# Editing an antibody against the UPF0125 protein M622_14205

The target is the UPF0125 protein M622_14205, from Pseudomonadota.

Target sequence: MAAAIQVEVVYALPQRQEIVTVTLPEGATVRQAVEASGLLQKFPDIELDGANKLGVFAKLSKADTVLRDRDRVEIYRPLIADPKAVRKKRADDGKLMKKGGGPVEESV

Starting antibody Fv, with heavy chain (HC) and light chain (LC) each numbered sequentially: VH: QVQLVQSGAEVKKPGASVKVSCKASGYTFTEYGINWMRQAPGQGLEWMGWIYVYYNLPTYADKFQGRVTFTLDTSISTAYMELSRLRSDDTAVYYCARDGFLLEEPQGMDIWGQGTLVTVSS VL: DVVMTQSPLSLPVTLGQPASISCRSSQSLLDEDDITDLHWYLQKPGQSPQLLIYEASNRASGVPDRFSGSGSGTDFTLKISRVEAEDVGVYYCMQSVHSPRTFGQGTKLEIK

Predicted starting complex, target first:
């Protein structure tokens, strides 16, 4: 038998988390896990190459990241920043004489 | 000034639970994650897990899975860590620290709370 | 779990002299974006830890330029070019590539 891994795929919604366990061949990627989970069909608004960032247990990851046994793939819903507040903050940061970009983001 | 302010010291008996608060100010709370660490007396630092505030998605270190819960109250920019079924080796200073890993900002736990001493004794 | 091993664990230093702390990981800390997720913290006596160096070599805001970090893969070094009295405390390396995130045992720097 070819070696296999078990991974979880999580999509966090405001009221609940959708969690699916999948078995994949060793060497499988984040994309393959998400596709095998059925979550793309259940939630057609998920865009793996677009608005939905992906993570693997405490680390931001790309869709082609190779998984290890017992990894948890996380599909993040798009960041809900108030667009007016975000635009204003970025405009204000651009007007300030101080330089942002230290390790601490006072934006916040 | 960006800061995290934690709740005060607690003394607990074995078998009890403790809930430590971590209140953020000076930054947009929902844009960062919160890590939880502890440090037993005279010992090093131990990561317990973290929660990314925007997604309300906790990750627990396996050692603490089943005993620790991370929760949030975003209306007051506060994160909570609750540790249940306490035992004497849970005596430690507990720290929260923010993390911007999903932002295009430098990574690392750049701001830490002042720590909360939890003493578990019978 | 990734084991982080620091050396030395106790480091007495004369004021004004250089100091060097080693951190070795049991697995590579290079992430898929070729960023090394190794960070250094200083815990001064009676205080919470503070970030010194992030991603192996970048100084955190407000950290004096006498502190520098280097290394890649599994071997990392924190250097202090001239130790000052305010540098006393325990230094920790931490990796954030692998779950769980793990710290080294700490290096206690003292003025002798």
């Amino acid at each position: 038998m070819a070696a296999a891994i078990q991974v979880e795929v999580v999509y966090a919604l405001p009221q609940r988390q959708e969690i699916v366990t999948v078995t994949l061949p060793e060497g499988a990627t984040v994309r393959q896990a998400v596709e095998a989970s059925g979550l793309l069909q259940k939630f057609p608004d998920i865009e793996l190459d677009g608005a939905n960032k992906l993570g693997v247990f405490a680390k931001l990851s790309k869709a082609d990241t190779v998984l290890r046994d017992r990894d948890r793939v996380e599909i993040y819903r798009p960041l809900i920043a108030d667009p007016k507040a975000v635009r204003k903050k970025r405009a204000d940061d651009g007007k300030l004489m101080k330089k942002g970009g230290g390790p601490v983001e006072e934006s916040v | 000034q960006v800061q995290l302010v934690q709740s005060g010291a607690e003394v607990k008996k074995p078998g009890a639970s403790v809930k430590v608060s971590c209140k953020a100010s000076g930054y947009t709370f929902t844009e960062y994650g919160i890590n939880w660490m502890r440090q037993a007396p005279g010992q090093g630092l131990e990561w317990m897990g973290w929660i990314y505030v925007y997604y309300n998605l906790p990750t627990y270190a396996d050692k603490f899975q089943g005993r620790v819960t991370f929760t949030l109250d975003t209306s007051i920019s506060t994160a909570y860590m609750e540790l249940s079924r306490l035992r004497s080796d849970d005596t430690a200073v507990y720290y929260c620290a923010r993390d911007g890993f999903l932002l295009e900002e430098p990574q690392g736990m750049d701001i830490w709370g002042q720590g909360t001493l939890v003493t578990v004794s019978s | 779990d990734v084991v982080m091993t620091q050396s030395p664990l106790s480091l007495p230093v004369t004021l004004g002299q250089p100091a060097s702390i080693s951190c070795r990981s049991s697995q590579s800390l290079l992430d898929e974006d070729d960023i090394t997720d190794l960070h250094w913290y200083l815990q001064k006596p009676g205080q919470s830890p503070q970030l010194l160096i992030y991603e192996a070599s970048n100084r955190a805001s407000g950290v004096p330029d006498r502190f520098s970090g280097s290394g890649s893969g599994t071997d990392f070094t924190l250097k202090i070019s001239r130790v000052e009295a305010e540098d006393v405390g325990v230094y920790y390396c931490m990796q954030s590539v692998h779950s769980p995130r793990t710290f080294g045992q700490g290096t206690k720097l003292e003025i002798k």

Every structure and every change in binding described here comes from computation, not from measurement.

## Design 1: HC position 28

T to L at HC position 28 is predicted to impair binding. The edit trades a small polar side chain in CDR-H1 for a larger, greasier one. Neither version of the antibody can be placed reliably on the target, so contacts cannot explain the loss.

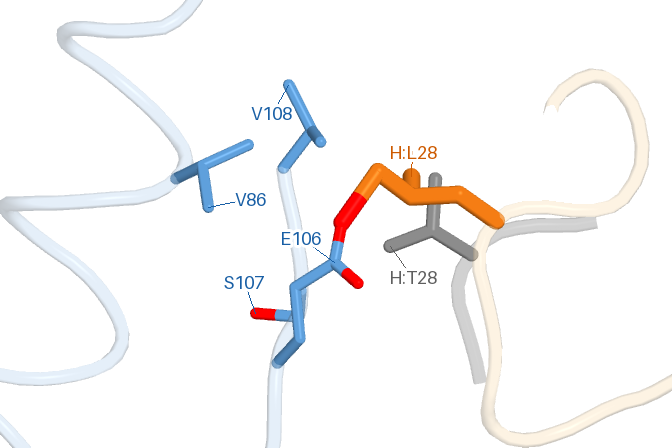
T to L at HC position 28, with the old side chain in gray, the new one in orange, and target V86, E106, S107 and V108 in blue. Only one of the repeated predictions is pictured each time, with dashes for its possible hydrogen bonds; the text goes by what most predictions agree on, which may be fewer bonds.

## Design 2: HC position 54

Y to S at HC position 54 leaves predicted binding about the same. The serine, in CDR-H2, hydrogen bonds to target R77 through its backbone. The starting placement is too uncertain to say what the tyrosine does, and the edit is not kept.

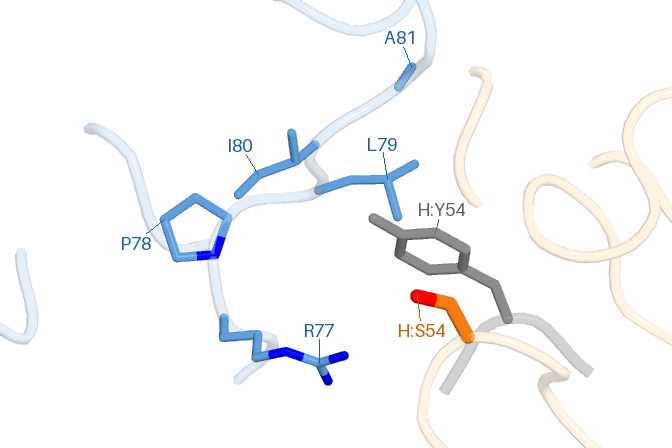
Y to S at HC position 54, with target R77 through A81.

## Design 3: HC position 32

With Y to R at HC position 32, predicted binding hardly moves. A positive charge replaces an aromatic ring in CDR-H1, but the antibody still has no well-defined position from which to read contacts.

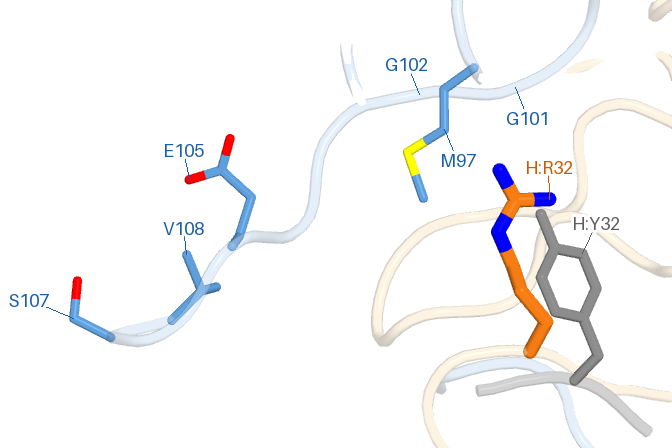
Y to R at HC position 32, with target M97, G101, G102 and E105.

## Design 4: HC position 54

Y to P at HC position 54 is predicted to make little difference to binding. Proline removes the aromatic ring and restricts the CDR-H2 backbone, yet the complex remains as uncertain as before. The starting antibody is still the best design so far.

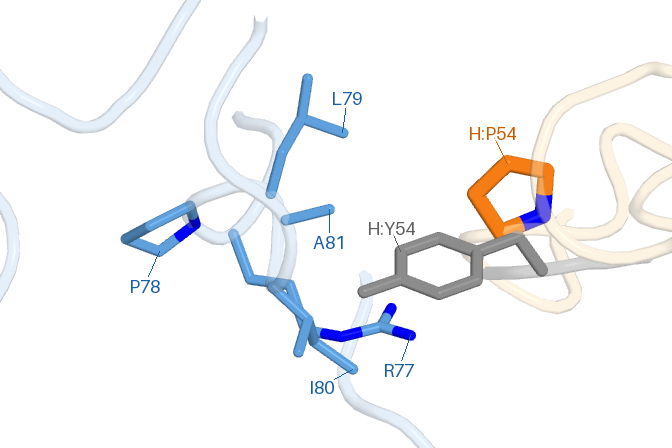
Y to P at HC position 54, alongside target R77 through A81.

## Design 5: LC position 99

S to H at LC position 99 is predicted to improve binding. The antibody now takes up a definite position, with the new histidine in CDR-L3 resting against target F57. A plausible reason is that histidine reaches farther than serine and offers the phenyl ring more surface. This becomes the best design so far.

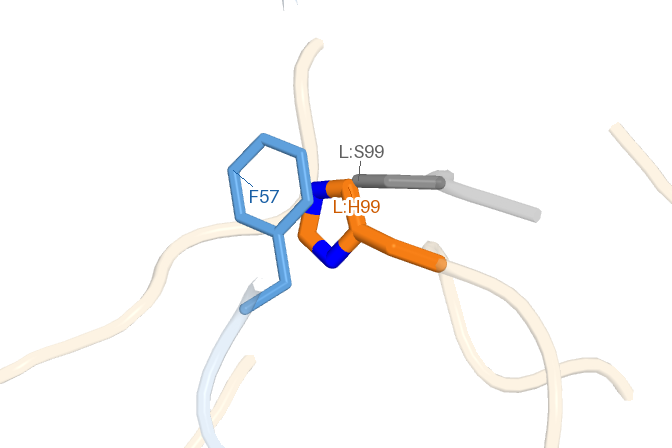
S to H at LC position 99, with target F57.

## Design 6: HC position 52

Y to L at HC position 52 is predicted to improve binding greatly. The tyrosine in CDR-H2 only grazes target L79, whereas leucine nestles against target A58 and Y76. The antibody shifts, bringing HC Y54 against target I80 and taking LC E32 off target S61.

An alanine methyl and a tyrosine ring make a largely nonpolar patch, and the compact leucine probably fits there in a way the longer tyrosine cannot. The edit is carried forward along with LC H99.

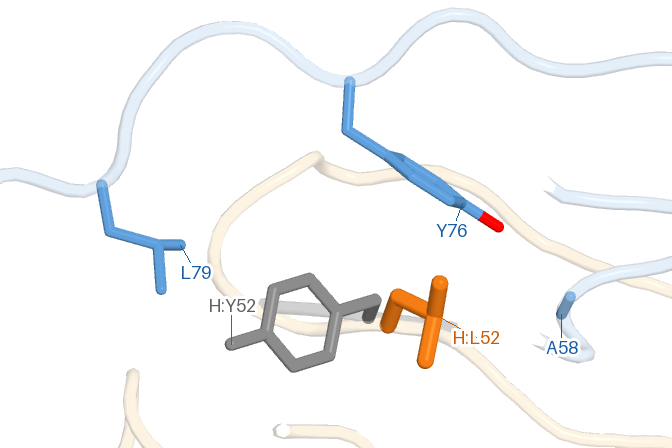
Y to L at HC position 52, with target A58, Y76 and L79.

## Design 7: HC position 59

Changing T to A at HC position 59 impairs predicted binding. This CDR-H2 threonine leans on target F57 and hydrogen bonds to target R72. Alanine still meets F57, but it has no hydroxyl and the bond disappears, which is the likely cost. The antibody also moves, so that LC E32 gains contacts with target S61 and K62 while HC Y54 stops pressing on target I80. Threonine stays.

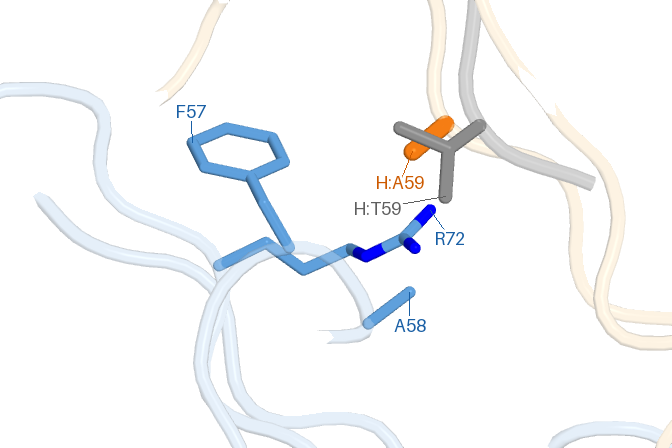
T to A at HC position 59, with target F57, A58 and R72.

## Design 8: LC position 32

E to D at LC position 32 has no clear effect on predicted binding. The CDR-L1 glutamate lies against target K62 and T65, hydrogen bonding to T65 and to the K62 backbone. Aspartate, one carbon shorter, retains the packing with K62 and the bond to T65. That seems to suffice here, even though a shift costs HC Y54 and HC L102 their packing with target I80 and L79, respectively. The edit is not kept.

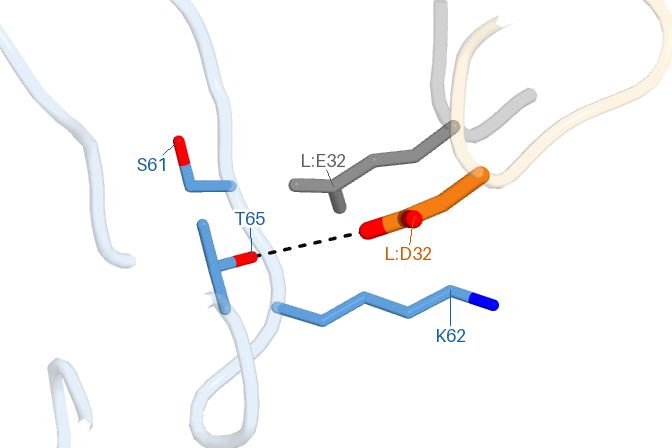
E to D at LC position 32, with target S61, K62 and T65.

## Design 9: HC position 55

Y to L at HC position 55 is predicted to impair binding. The CDR-H2 tyrosine sits against target Y76 and R77 and hydrogen bonds to the R77 backbone. Leucine still contacts both residues, but its side chain cannot form that bond, and the antibody shifts. Nonpolar bulk apparently does only part of the job, so tyrosine stays.

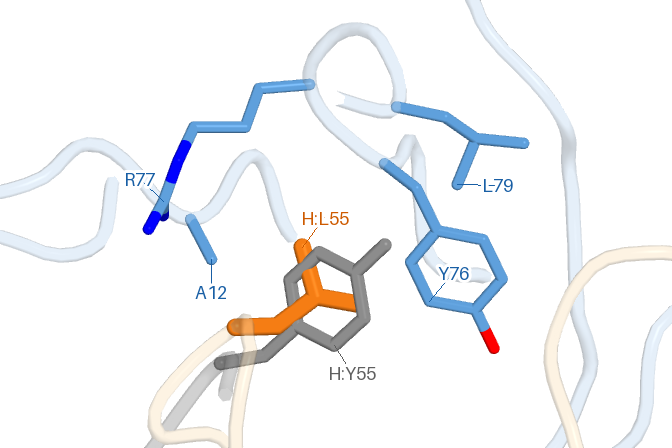
Y to L at HC position 55, with target A12, Y76, R77 and L79.

## Design 10: HC position 30

Predicted binding is essentially unchanged by T to D at HC position 30. Neither residue makes lasting contact with the target, so the added charge in CDR-H1 probably has little to act on. HC Y54 loses its packing with target I80 at no evident cost. The edit is set aside.

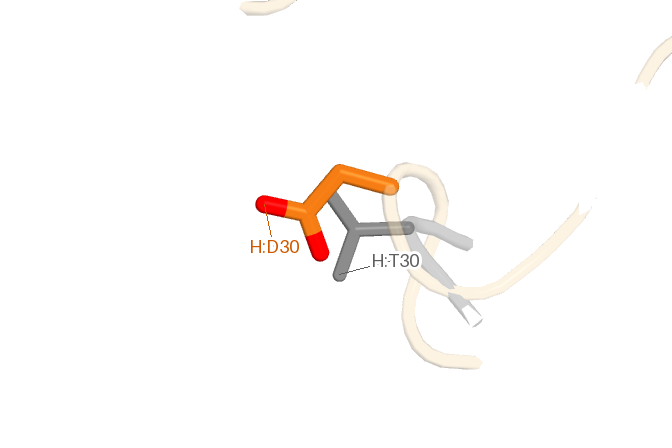
T to D at HC position 30, with no target residue near enough to be drawn.

## Design 11: LC position 99

H to N at LC position 99 is predicted to leave binding much as it is. Asparagine rests on target F57 as histidine does, which suggests that this spot needs some reach but not necessarily a ring. As the antibody shifts, HC Y55 meets target A12, LC E32 meets target S61, and HC Y54 no longer packs with target I80. Histidine is retained.

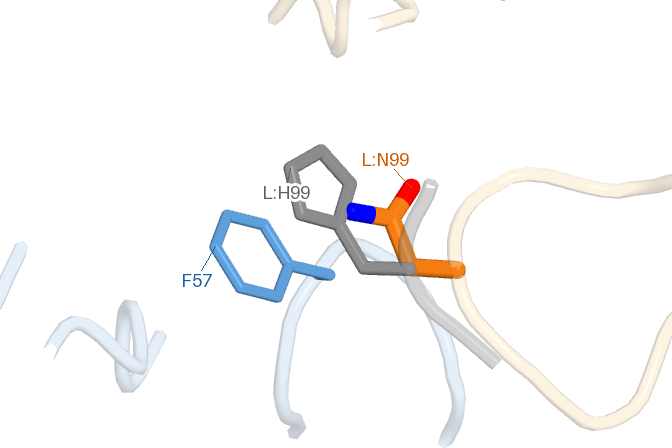
H to N at LC position 99, with target F57.

## Design 12: HC position 104

E to D at HC position 104 is predicted to improve binding. Neither acid holds a steady contact with the target, so direct contacts do not explain the gain. Elsewhere, the backbone of LC E32 gains a hydrogen bond to target K62, and HC Y54 gives up its packing with target I80. The shorter side chain may influence how CDR-H3 sits, though that is a guess. The edit joins HC L52 and LC H99 in the best design so far.

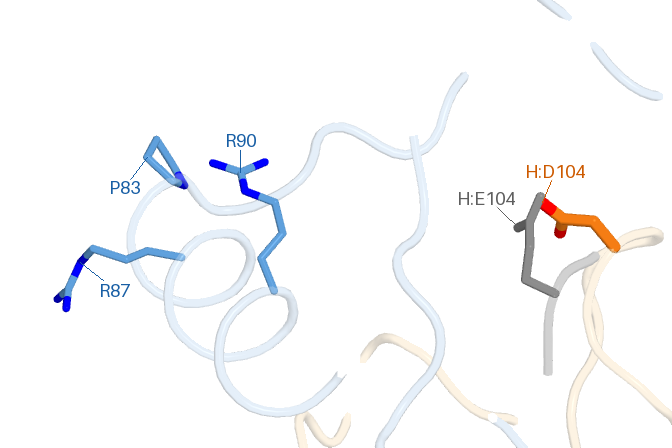
E to D at HC position 104, with target P83, R87 and R90.

## Design 13: HC position 31

E to Q at HC position 31 makes little difference to predicted binding. The glutamate has no consistent partner on the target, and glutamine merely brushes target A85. This CDR-H1 charge seems dispensable, but removing it brings no gain and the edit is dropped.

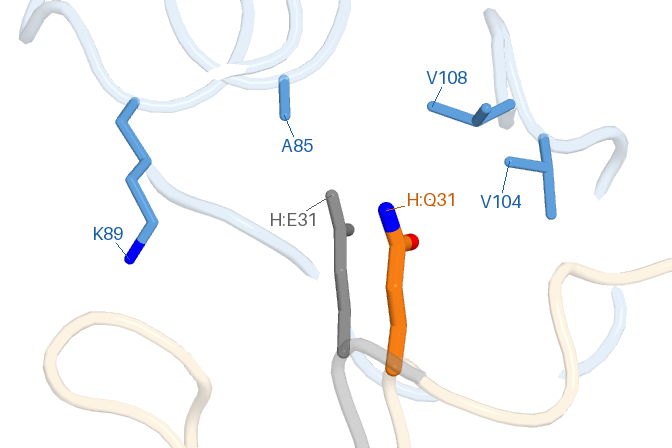
E to Q at HC position 31, with target A85, K89, V104 and V108.

## Design 14: HC position 55

Y to D at HC position 55 is predicted to impair binding severely. In the best design so far, the tyrosine lies against target A12, Y76 and R77 and hydrogen bonds to the R77 backbone, while its own backbone bonds to target Q17. Aspartate makes only glancing contact with these residues.

The antibody shifts, and HC Y54 loses its bond to the backbone of target I80. New contacts from HC F101 to target A58 and from HC P106 to target K95 do not compensate. A short, charged side chain probably cannot fill the space the ring leaves.

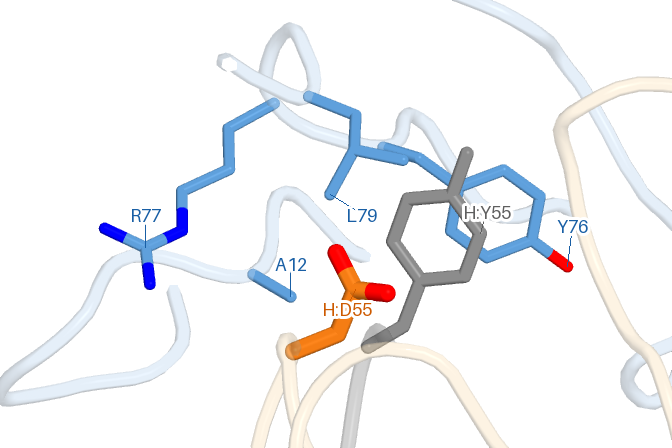
Y to D at HC position 55, with target A12, Y76, R77 and L79.

## Design 15: LC position 32

E to D at LC position 32, now made with HC D104 in place, is predicted to impair binding. Aspartate keeps the hydrogen bond to target T65 and the bond from its own backbone to target K62, and it lies against K62. It lacks glutamate's bond to the K62 backbone and its packing with target S61 and T65.

As the antibody moves, CDR-H1 picks up contacts with target K89 and D93, but LC D31 loses packing with target K59 and HC Y54 loses its bond to the target I80 backbone. The same edit is neutral in design 8, so the value of glutamate's extra length appears to depend on the rest of the antibody. Glutamate stays.

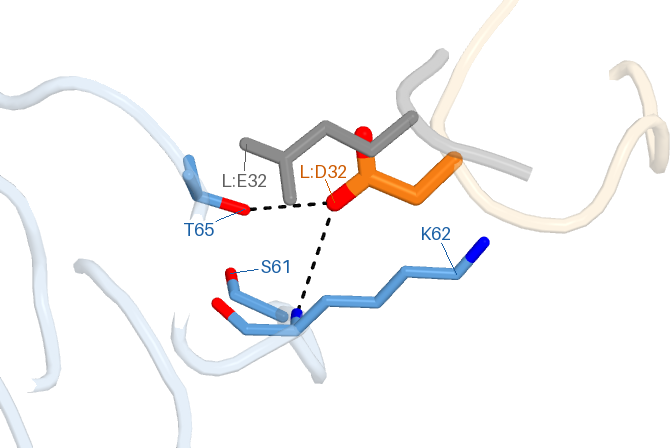
E to D at LC position 32, alongside target S61, K62 and T65.

## Design 16: HC position 55

Y to N at HC position 55 sharply impairs predicted binding. In place of tyrosine's close packing and hydrogen bonds, asparagine only skims target A12, L13, Q17, Y76 and R77. The antibody shifts and HC F101 reaches target A58, but the bonds from HC Y54 to the target I80 backbone and from the LC E32 backbone to target K62 are lost.

Since neutral asparagine also fares badly, aspartate's charge is unlikely to be the main problem in design 14. The missing bulk is a better explanation, and it fits the milder loss with leucine.

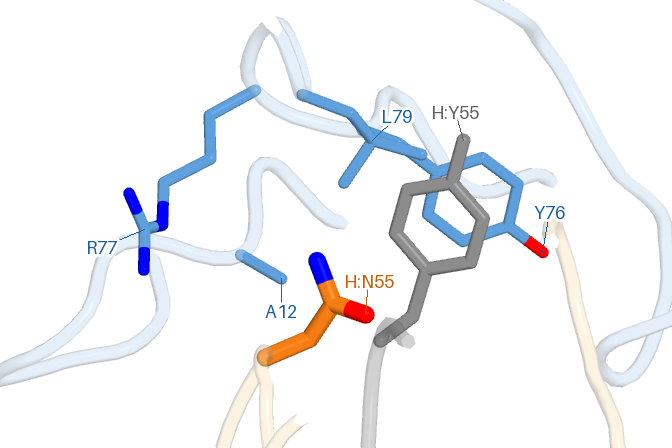
Y to N at HC position 55, with target A12, Y76, R77 and L79.

## Design 17: HC position 108

G to Y at HC position 108 is predicted to impair binding. The glycine in CDR-H3 hydrogen bonds through its backbone to target K99, while tyrosine loses that bond and scarcely reaches target K95. The complex rearranges, adding a bond between the backbones of HC D104 and target K99 and a salt bridge between HC E105 and target R90, without recovering the loss. Glycine may allow a close approach or a loop shape that a large side chain prevents, and it stays.

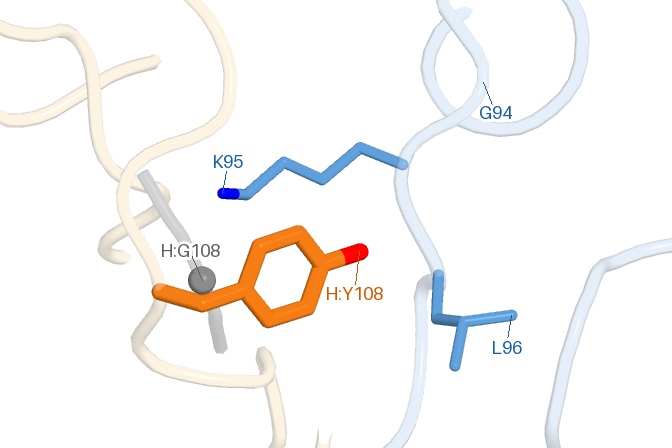
G to Y at HC position 108, with the old antibody laid onto the new pose and target G94, K95 and L96 drawn.

## The final design

Design 12 is the best overall and is predicted to bind far better than the start. It carries S to H at LC position 99, Y to L at HC position 52, and E to D at HC position 104.

Final sequence: VH: QVQLVQSGAEVKKPGASVKVSCKASGYTFTEYGINWMRQAPGQGLEWMGWILVYYNLPTYADKFQGRVTFTLDTSISTAYMELSRLRSDDTAVYYCARDGFLLDEPQGMDIWGQGTLVTVSS VL: DVVMTQSPLSLPVTLGQPASISCRSSQSLLDEDDITDLHWYLQKPGQSPQLLIYEASNRASGVPDRFSGSGSGTDFTLKISRVEAEDVGVYYCMQSVHHPRTFGQGTKLEIK

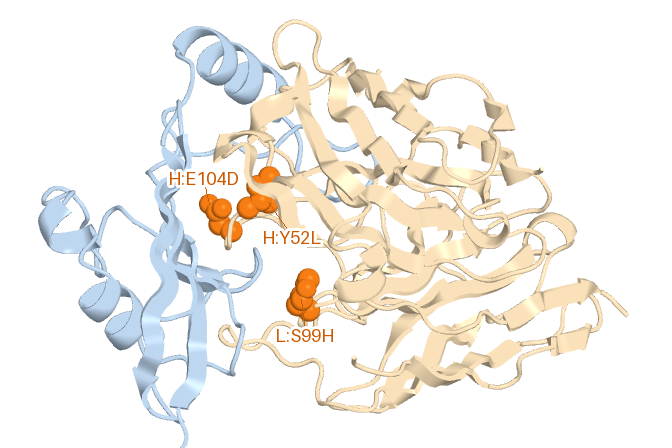
The final complex, with the target in pale blue, the antibody in pale orange, and side chains that differ from the start as orange spheres.

## What this target wants from a binder

The predictions favor a closely fitted CDR-H2. HC position 52 does well with a compact nonpolar leucine against target A58 and Y76. HC position 55 favors tyrosine, which both covers target A12, Y76 and R77 and bonds to the R77 backbone. HC position 59 favors threonine, with its bond to target R72. HC Y54 also lies along target R77 to I80, though its replacements are tried only before the antibody has a settled position.

On the light chain, the predictions accept histidine or asparagine at position 99 against target F57, and glutamate at position 32 is the safer choice for reaching target K62 and T65. Acidic side chains meet the target's lysines: LC D31 and D37 form salt bridges with target K59, and HC D99 with target K99, although no edit tests these pairs. In CDR-H3, the predictions favor glycine at HC position 108 and, for reasons the contacts leave open, aspartate at HC position 104.

The choices predicted to cost binding include tyrosine at HC position 52 or 108, alanine at HC position 59 and, especially, a short polar side chain at HC position 55. None of the CDR-H1 edits helps, and new contacts elsewhere do not make up for losing the predicted hold of HC Y55, T59 or G108.